# Designing a minibinder for a gamma-butyrobetaine hydroxylase-like domain

This site asks a binder to satisfy exposed strand backbone while covering a surface where greasy side chains alternate with polar and positively charged ones. Burying the former without stranding the latter is the chemical problem. The target is a gamma-butyrobetaine hydroxylase-like N-terminal domain-containing protein from Pseudoalteromonadaceae, and the binder has 84 residues. All structures and binding outcomes here are computer predictions, not measurements.

Target sequence: MYIVTKLHYHRKSKKLDIVFDDGLECSLTSEFLRTHSPSAQVQGHGTGMKLVLNKQHVAITKLEPVGHYAVRLSFDDGHNSGLYSWQYLRTLSTDHDTLWESYQQRVQEHNETEHTVPIKFVP

Starting binder: MDEDEDYLDEFEIQLEGLYYDMDEMERMMNEIGEGDEERREELKRRLEEFKKRFYELYRRHKERAEPVVAEFERRMERIEAFVQ

Modelled complex:
């Protein structure tokens, strides 16, 4: 089991630095954390993970440790329902590149299938 | 008003977690009705785990934890009396 021993949020770069008890260090953006929130609103209630869009500028406003195993992250878009367990933060840290690439692929596919607003001239 | 950063070290992370768990146990205590032995036993288990975590934190960080020891011990004693 991994224990987080340090959390350091950089408000200007909007990155959360995480240190684990085995010495692993990772820096995760607020956008990545927000789009991969463990909340049911993002992970889906058995319907698959929701594609969360337009969070490039989101910032974390509060870090609240919960019990001995998690932290609640509050974001300036009002989202505060995600409890990030130390194990989940470890998964996000170790799998970051794969998860981020997968998310970006989903965003690209969404944008390519996004309907264009028809422009019609009607007399 | 902090600068451009928020920072939590190990002591702060664990102390905040302990405050959260204490509040949860007190909420459970206030909700447990007469004859609810299952929830009473669960609260007892949580208190035992909580005591281990608190005294481990205190042992590792005695000077930083000293200001809160009396408060935590009083609140733990109240819950212990309830679950006996």
């Amino acid at each position: 089991m991994y224990i987080v021993t340090k959390l350091h949020y950089h408000r200007k770069s909007k990155k959360l630095d995480i240190v684990f008890d085995d010495g692993l260090e990772c820096s995760l953006t607020s956008e990545f954390l927000r789009t991969h929130s463990p909340s049911a609103q993002v992970q889906g209630h058995g319907t698959g993970m929701k594609l969360v869009l337009n969070k490039q500028h989101v910032a974390i406003t509060k870090l609240e440790p919960v019990g001995h195993y998690a932290v609640r992250l509050s974001f300036d878009d009002g989202h505060n329902s995600g409890l990030y367990s130390w194990q989940y933060l470890r998964t996000l840290s170790t799998d970051h590149d794969t998860l981020w690439e997968s998310y970006q692929q989903r965003v690209q596919e969404h944008n390519e299938t996004e309907h264009t607003v028809p422009i019609k001239f009607v007399p | 008003m902090d600068e451009d950063e928020d920072y939590l070290d190990e002591f702060e992370i664990q102390l905040e977690g302990l405050y959260y768990d204490m509040d949860e146990m007190e909420r459970m205590m206030n909700e447990i009705g007469e004859g609810d032995e299952e929830r009473r036993e669960e609260l007892k288990r949580r208190l035992e785990e909580f005591k281990k975590r608190f005294y481990e934190l205190y042992r590792r960080h005695k000077e930083r934890a000293e200001p809160v020891v009396a408060e935590f011990e009083r609140r733990m004693e109240r819950i212990e009396a309830f679950v006996q």

The binder's N-terminal loop runs along a target strand, with binder D6, L8 and E10 (the last in helix 1) making backbone hydrogen bonds to target Y9, L7 and T5, respectively. Helix 1 covers the surface around target W86, P65 and V66, and helix 2 reaches target H68. Replacements are always in the binder, and each design is compared with the working design, the best so far.

## Y7R, D9N, E10I and I13M

Together these replacements have a strongly negative predicted effect, with no reliable pose. Binder Y7 ordinarily rests on target K6 and H8, D9 and E10 lie by target T5, and I13 fits among target V4, K6, L7, P65 and W86. Any of these could be responsible.

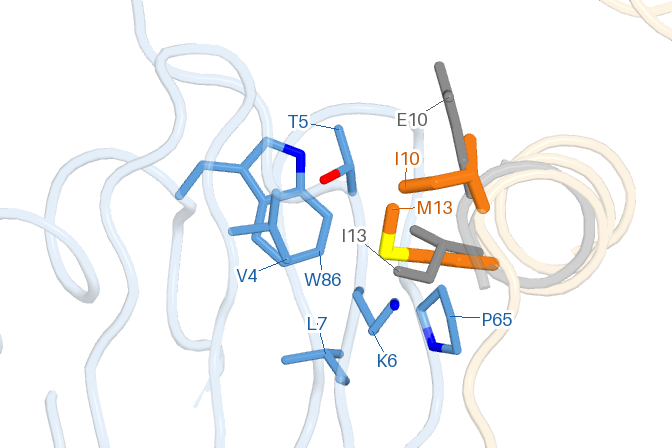
I13M and E10I, laid onto the earlier pose near target V4, T5, L7 and W86, with old side chains gray, new ones orange and target residues blue. Throughout, dashed lines are the polar contacts of just the one model drawn; some don't hold up in repeat predictions, and the text doesn't count them.

## E10A

With E10A alone, predicted affinity is far lower. The glutamate packs against target T5, whereas the alanine version cannot be placed confidently. Alanine can still form a backbone hydrogen bond, so the side chain's packing or charge probably matters too.

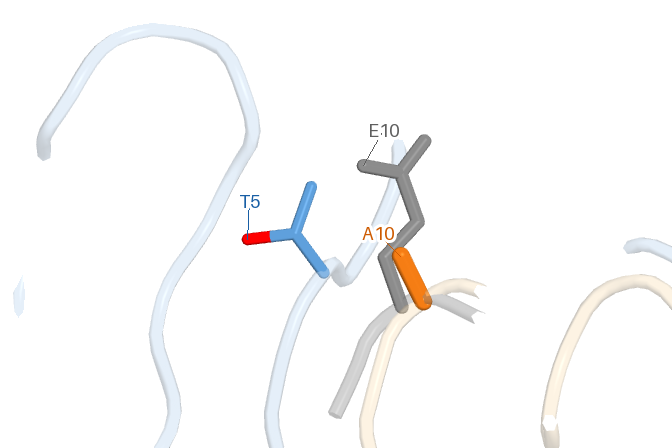
E10A beside target T5.

## R53V

The predicted effect of R53V, in helix 2, is negative. Valine still touches target H68 but cannot keep arginine's hydrogen bond to it. Binder D21 gains a bond to H68 and binder L8 reaches target L63, while binder I13 leaves target V4. The net cost has no obvious single source, and the starting binder stays.

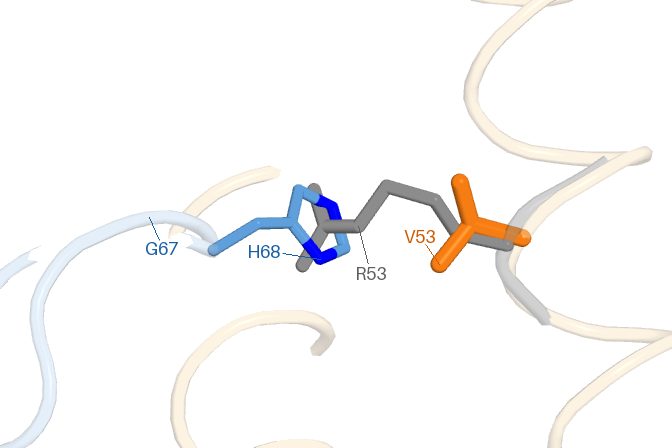
R53V with target G67 and H68.

## D6E, E10D, Y20P and R53G

This combination gives much lower predicted affinity and no trustworthy pose. It alters binder D6's salt bridge to target R11, shortens E10 beside target T5, and removes the side chains resting on target V66 and H68. Proline and glycine could also destabilize their helices.

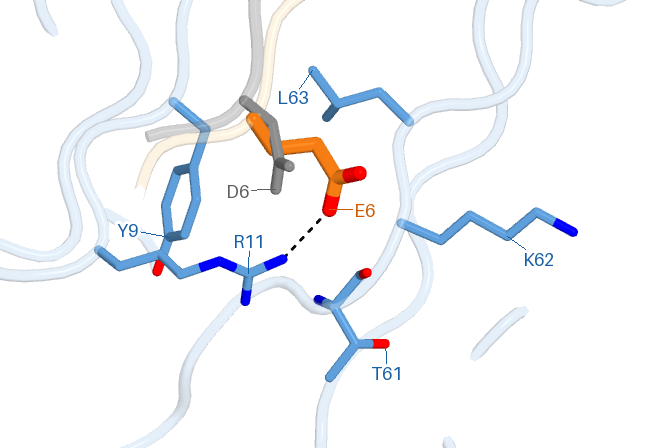
D6E near target Y9, R11 and L63.

## E5W

Predicted affinity is higher with E5W, which enters the working design. In the binder's loop, glutamate lies against target H8 and H10. Tryptophan instead spreads over target Y9, R11, I60, T61, K62 and L63. Its broad ring plausibly buries both hydrophobic side chains and the carbon stems of charged ones.

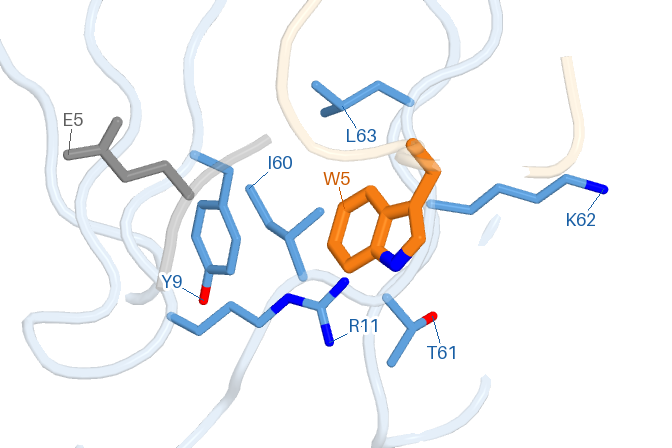
E5W among target Y9, R11 and I60 to L63, with the old binder laid onto the new pose.

## D21E

D21E has a negative predicted effect and is set aside. Aspartate in helix 1 only grazes target G67 and H68, while the longer glutamate packs on H68, and binder R53 gains a hydrogen bond to target Y69. However, binder D6 loses packing on target Y9, and binder I13 on target P65. Those losses may outweigh the gains.

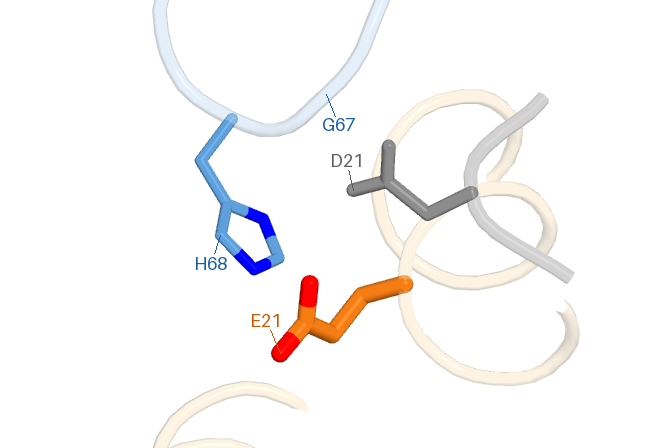
D21E next to target G67 and H68.

## L8V, E10R, E16Y and Y20F

Predicted affinity is far lower for this set, and its pose is uncertain. Valine shortens the side chain covering target L7 and P65, and arginine reverses the charge beside target T5. The aromatic replacements alter contacts with target P65 and V66. E10A already makes position 10 a suspect.

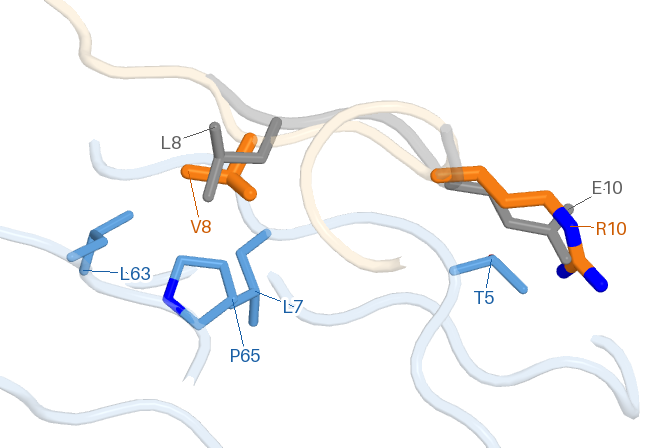
L8V and E10R near target T5, L7, L63 and P65.

## D9H

The predicted effect of D9H is strongly negative, leaving no dependable pose. This loop aspartate hardly meets target T5, so its contacts do not explain the result. It may help shape the entry into helix 1.

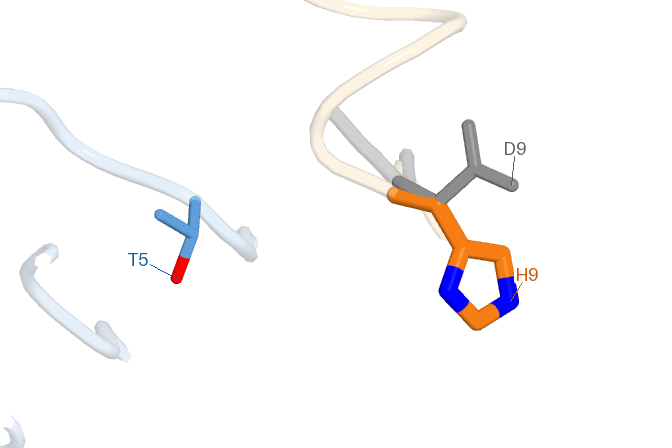
D9H beside target T5.

## W5P, D6Y, Y20S and D21E

These replacements give much higher predicted affinity, and all enter the working design. Proline gives up tryptophan's broad contact and just brushes target L63. Binder Y6 loses aspartate's salt bridge but keeps the backbone bond to target Y9 and packs on target Y9, R11 and T61, so an aromatic ring still covers part of that patch.

Binder S20 stays against target V66 and adds a hydrogen bond to the backbone of target G67. Binder E21 packs on target H68, binder R53 bonds to and packs on target Y69, and binder I13 leaves target P65. The credit belongs to the set, which includes a replacement that was unfavorable alone.

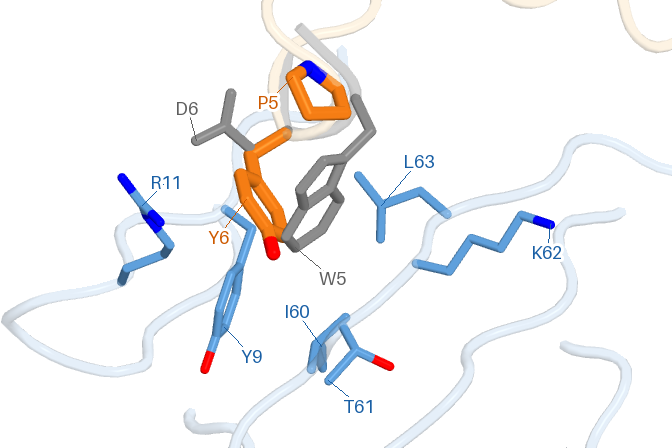
D6Y and W5P near target Y9, R11, T61 and L63.

## S20Y

Restoring tyrosine with S20Y has a negative predicted effect, so serine stays. Both residues touch target V66, but the hydrogen bond to target G67 disappears. A short side chain seems better able to bring a hydroxyl to this loop, suggesting that serine contributes to the preceding gain.

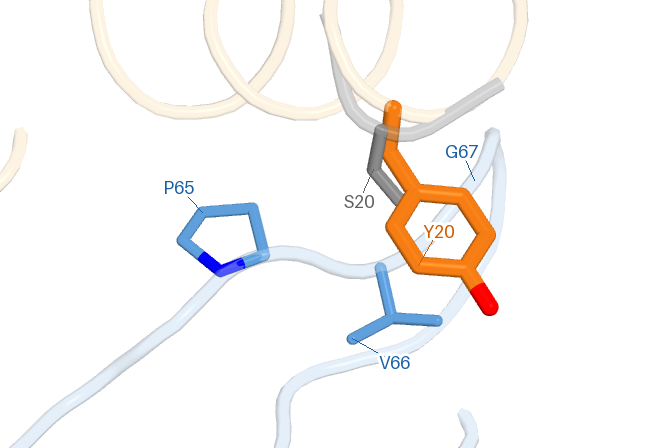
S20Y beside target P65, V66 and G67.

## Y7K, L8R, E21G and F50S

Here predicted affinity is much lower, with no convincing pose. Lysine puts positive charge by target K6, and arginine replaces a leucine that sits against hydrophobic target L7, L63 and P65. Binder E21 and, marginally, F50 both border target H68 before their replacement. The individual costs cannot be separated.

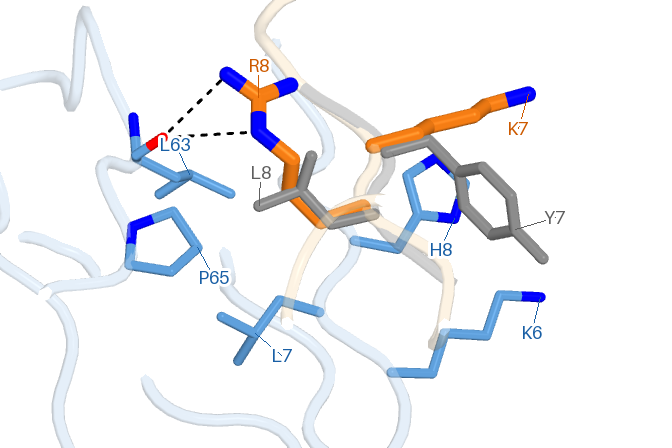
L8R and Y7K near target K6, L7, H8 and P65.

## Y7W, L8A, S20A and R53K

This design's predicted effect is strongly negative, and it has no settled pose. It enlarges the ring on target K6 and H8, trims the leucine on target L7, removes the hydroxyl by target G67, and alters the side chain bonded to target Y69. Several supports may weaken at once.

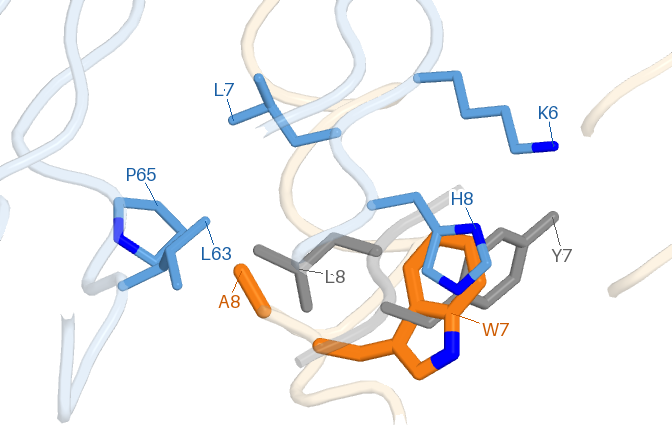
Y7W and L8A near target K6, L7, H8 and P65.

## R53V with P5, Y6, S20 and E21

In this background, R53V gives higher predicted affinity and joins the working design. Valine keeps contact with target H68 but gives up arginine's packing and hydrogen bond at target Y69, and binder L8 leaves target L63. These losses do not explain a gain. Since the same replacement was unfavorable earlier, its value appears to depend on its surroundings, perhaps including binder E21 at target H68.

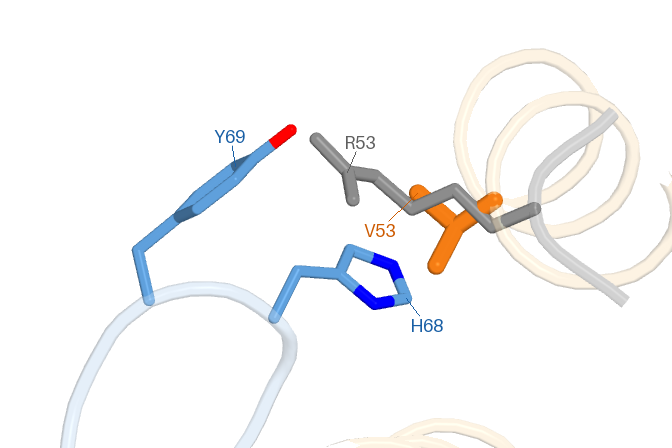
R53V with target H68 and Y69.

## L8A

On its own, L8A makes predicted affinity far lower, and no reliable pose remains. Leucine packs on target L7 and P65 while its backbone pairs with that same L7. Alanine probably leaves this hydrophobic patch unfilled and the pairing less sheltered.

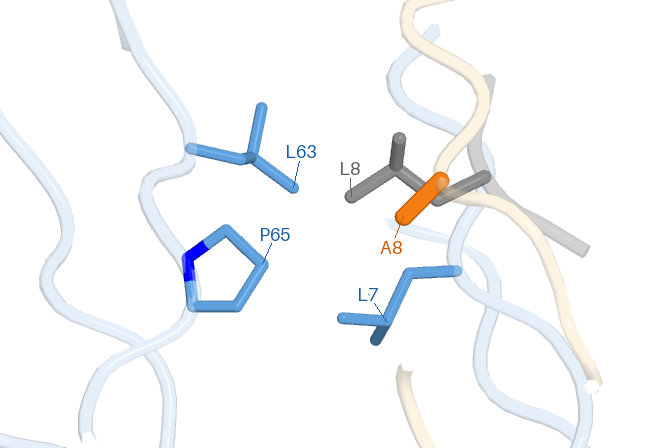
L8A near target L7, L63 and P65.

## Y6I, L8F, I13L and S20N

The predicted effect of this group is strongly negative, with the pose unresolved. It removes the ring on target Y9 and R11, reshapes the hydrophobic residues around target L7 and W86, and enlarges the residue at target V66. Preserving hydrophobic character is not enough here, though no single cause is isolated.

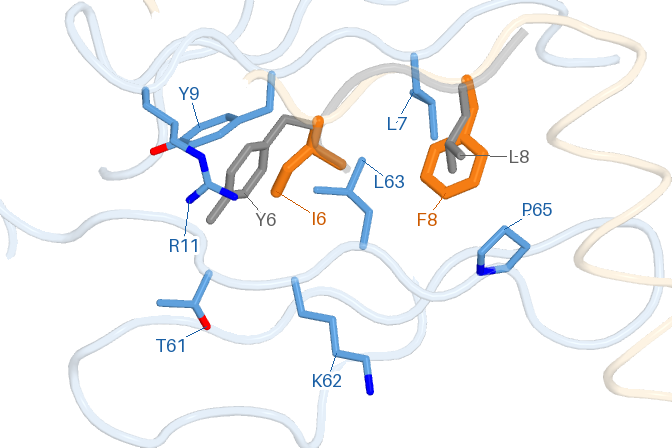
Y6I and L8F near target L7, Y9, R11 and P65.

## Y7A, I13V, G17Y and E21N

Much lower predicted affinity follows from this set, again without a credible pose. Side chains shrink against target K6 and H8, against the patch around target W86, and against target H68. Meanwhile tyrosine adds bulk where binder G17 skims target P65 and G67. Lost packing and crowding are both possible.

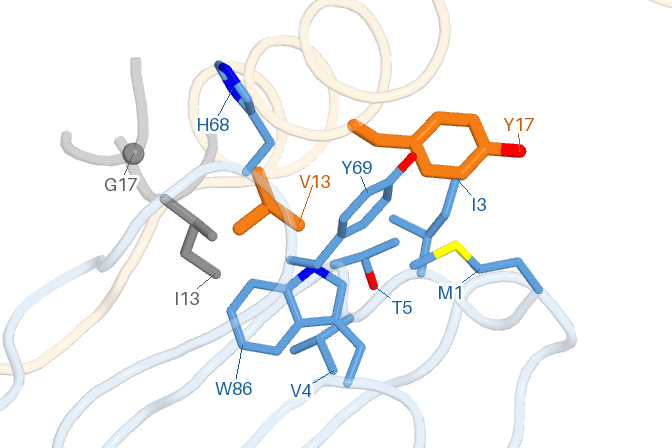
I13V and G17Y with target V4, T5, H68, Y69 and W86.

## S20D

S20D has a strongly negative predicted effect and yields no dependable pose. Serine in the working design rests on target V66. A carboxylate there would probably have to shed water without finding a compensating charge.

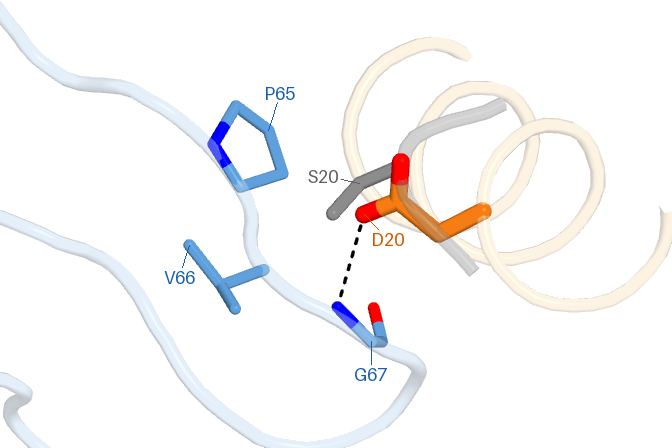
S20D beside target P65, V66 and G67.

## G17L

Predicted affinity is far lower with G17L, which cannot be placed reliably. Glycine makes only glancing contact with target P65 and G67, but its small size may be what lets helix 1 approach. Leucine plausibly holds the helix away.

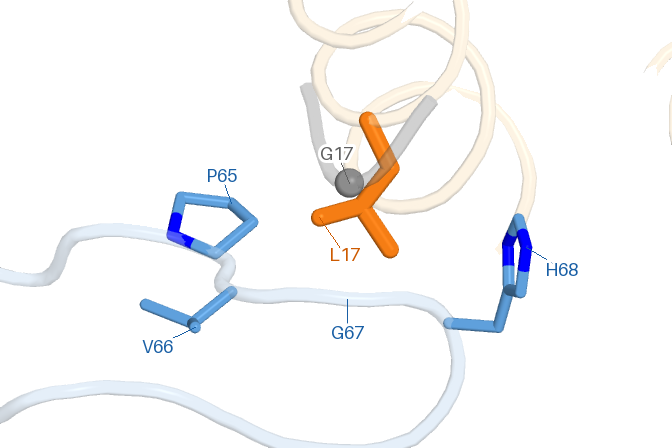
G17L near target P65, V66, G67 and H68.

## Y6F, L8I, S20N and E49K

These replacements have a strongly negative predicted effect and leave the pose in doubt. Phenylalanine drops a hydroxyl near target R11 and T61, isoleucine moves a branch beside target L7, and asparagine adds bulk at target V66. Lysine replaces binder E49, which hydrogen-bonds to target Y69. Which change matters most is unknown.

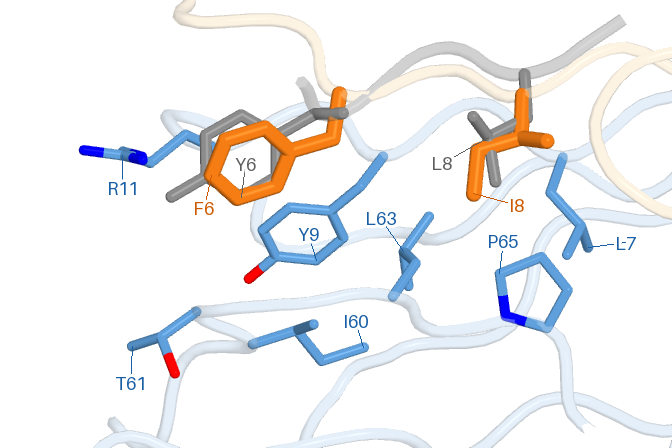
Y6F and L8I near target L7, Y9, R11, T61 and P65.

## The resulting binder

The best design overall carries E5P, D6Y, Y20S, D21E and R53V relative to the start. Its predicted affinity is much higher, and its interface is modelled with confidence.

Final binder: MDEDPYYLDEFEIQLEGLYSEMDEMERMMNEIGEGDEERREELKRRLEEFKKVFYELYRRHKERAEPVVAEFERRMERIEAFVQ

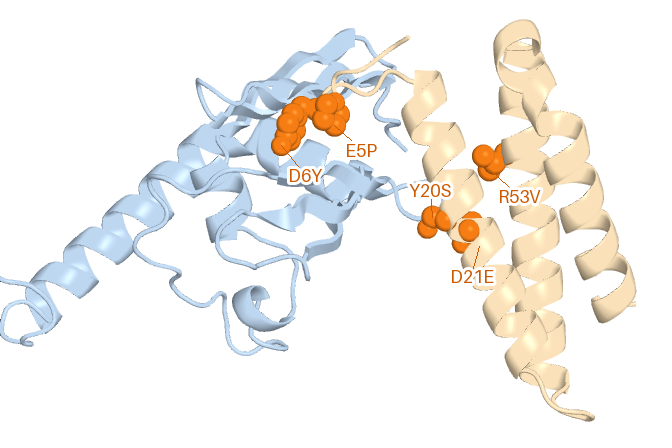
The whole final complex, with the target pale blue, the binder pale orange and side chains that differ from the start shown as orange spheres.

## What this target wants

The predictions favor backbone pairing of binder positions 6, 8 and 10 with target Y9, L7 and T5, supported by leucine at 8, aspartate at 9 and glutamate at 10. They also favor an aromatic ring on the patch around target Y9, R11 and T61, supplied by binder W5 or Y6. Binder Y7, on target K6 and H8, and I13, by target W86, are prudent to keep, although neither is replaced alone.

Along target P65 to G67, the predictions favor glycine at binder position 17 and a small, neutral serine at 20. Binder E21 and V53 meet target H68, and E49 bonds to target Y69, but the choices at 21 and 53 depend on context and need checking together. The modelled results argue against alanine at 8 or 10, histidine at 9, bulk at 17, and tyrosine or especially aspartate at 20.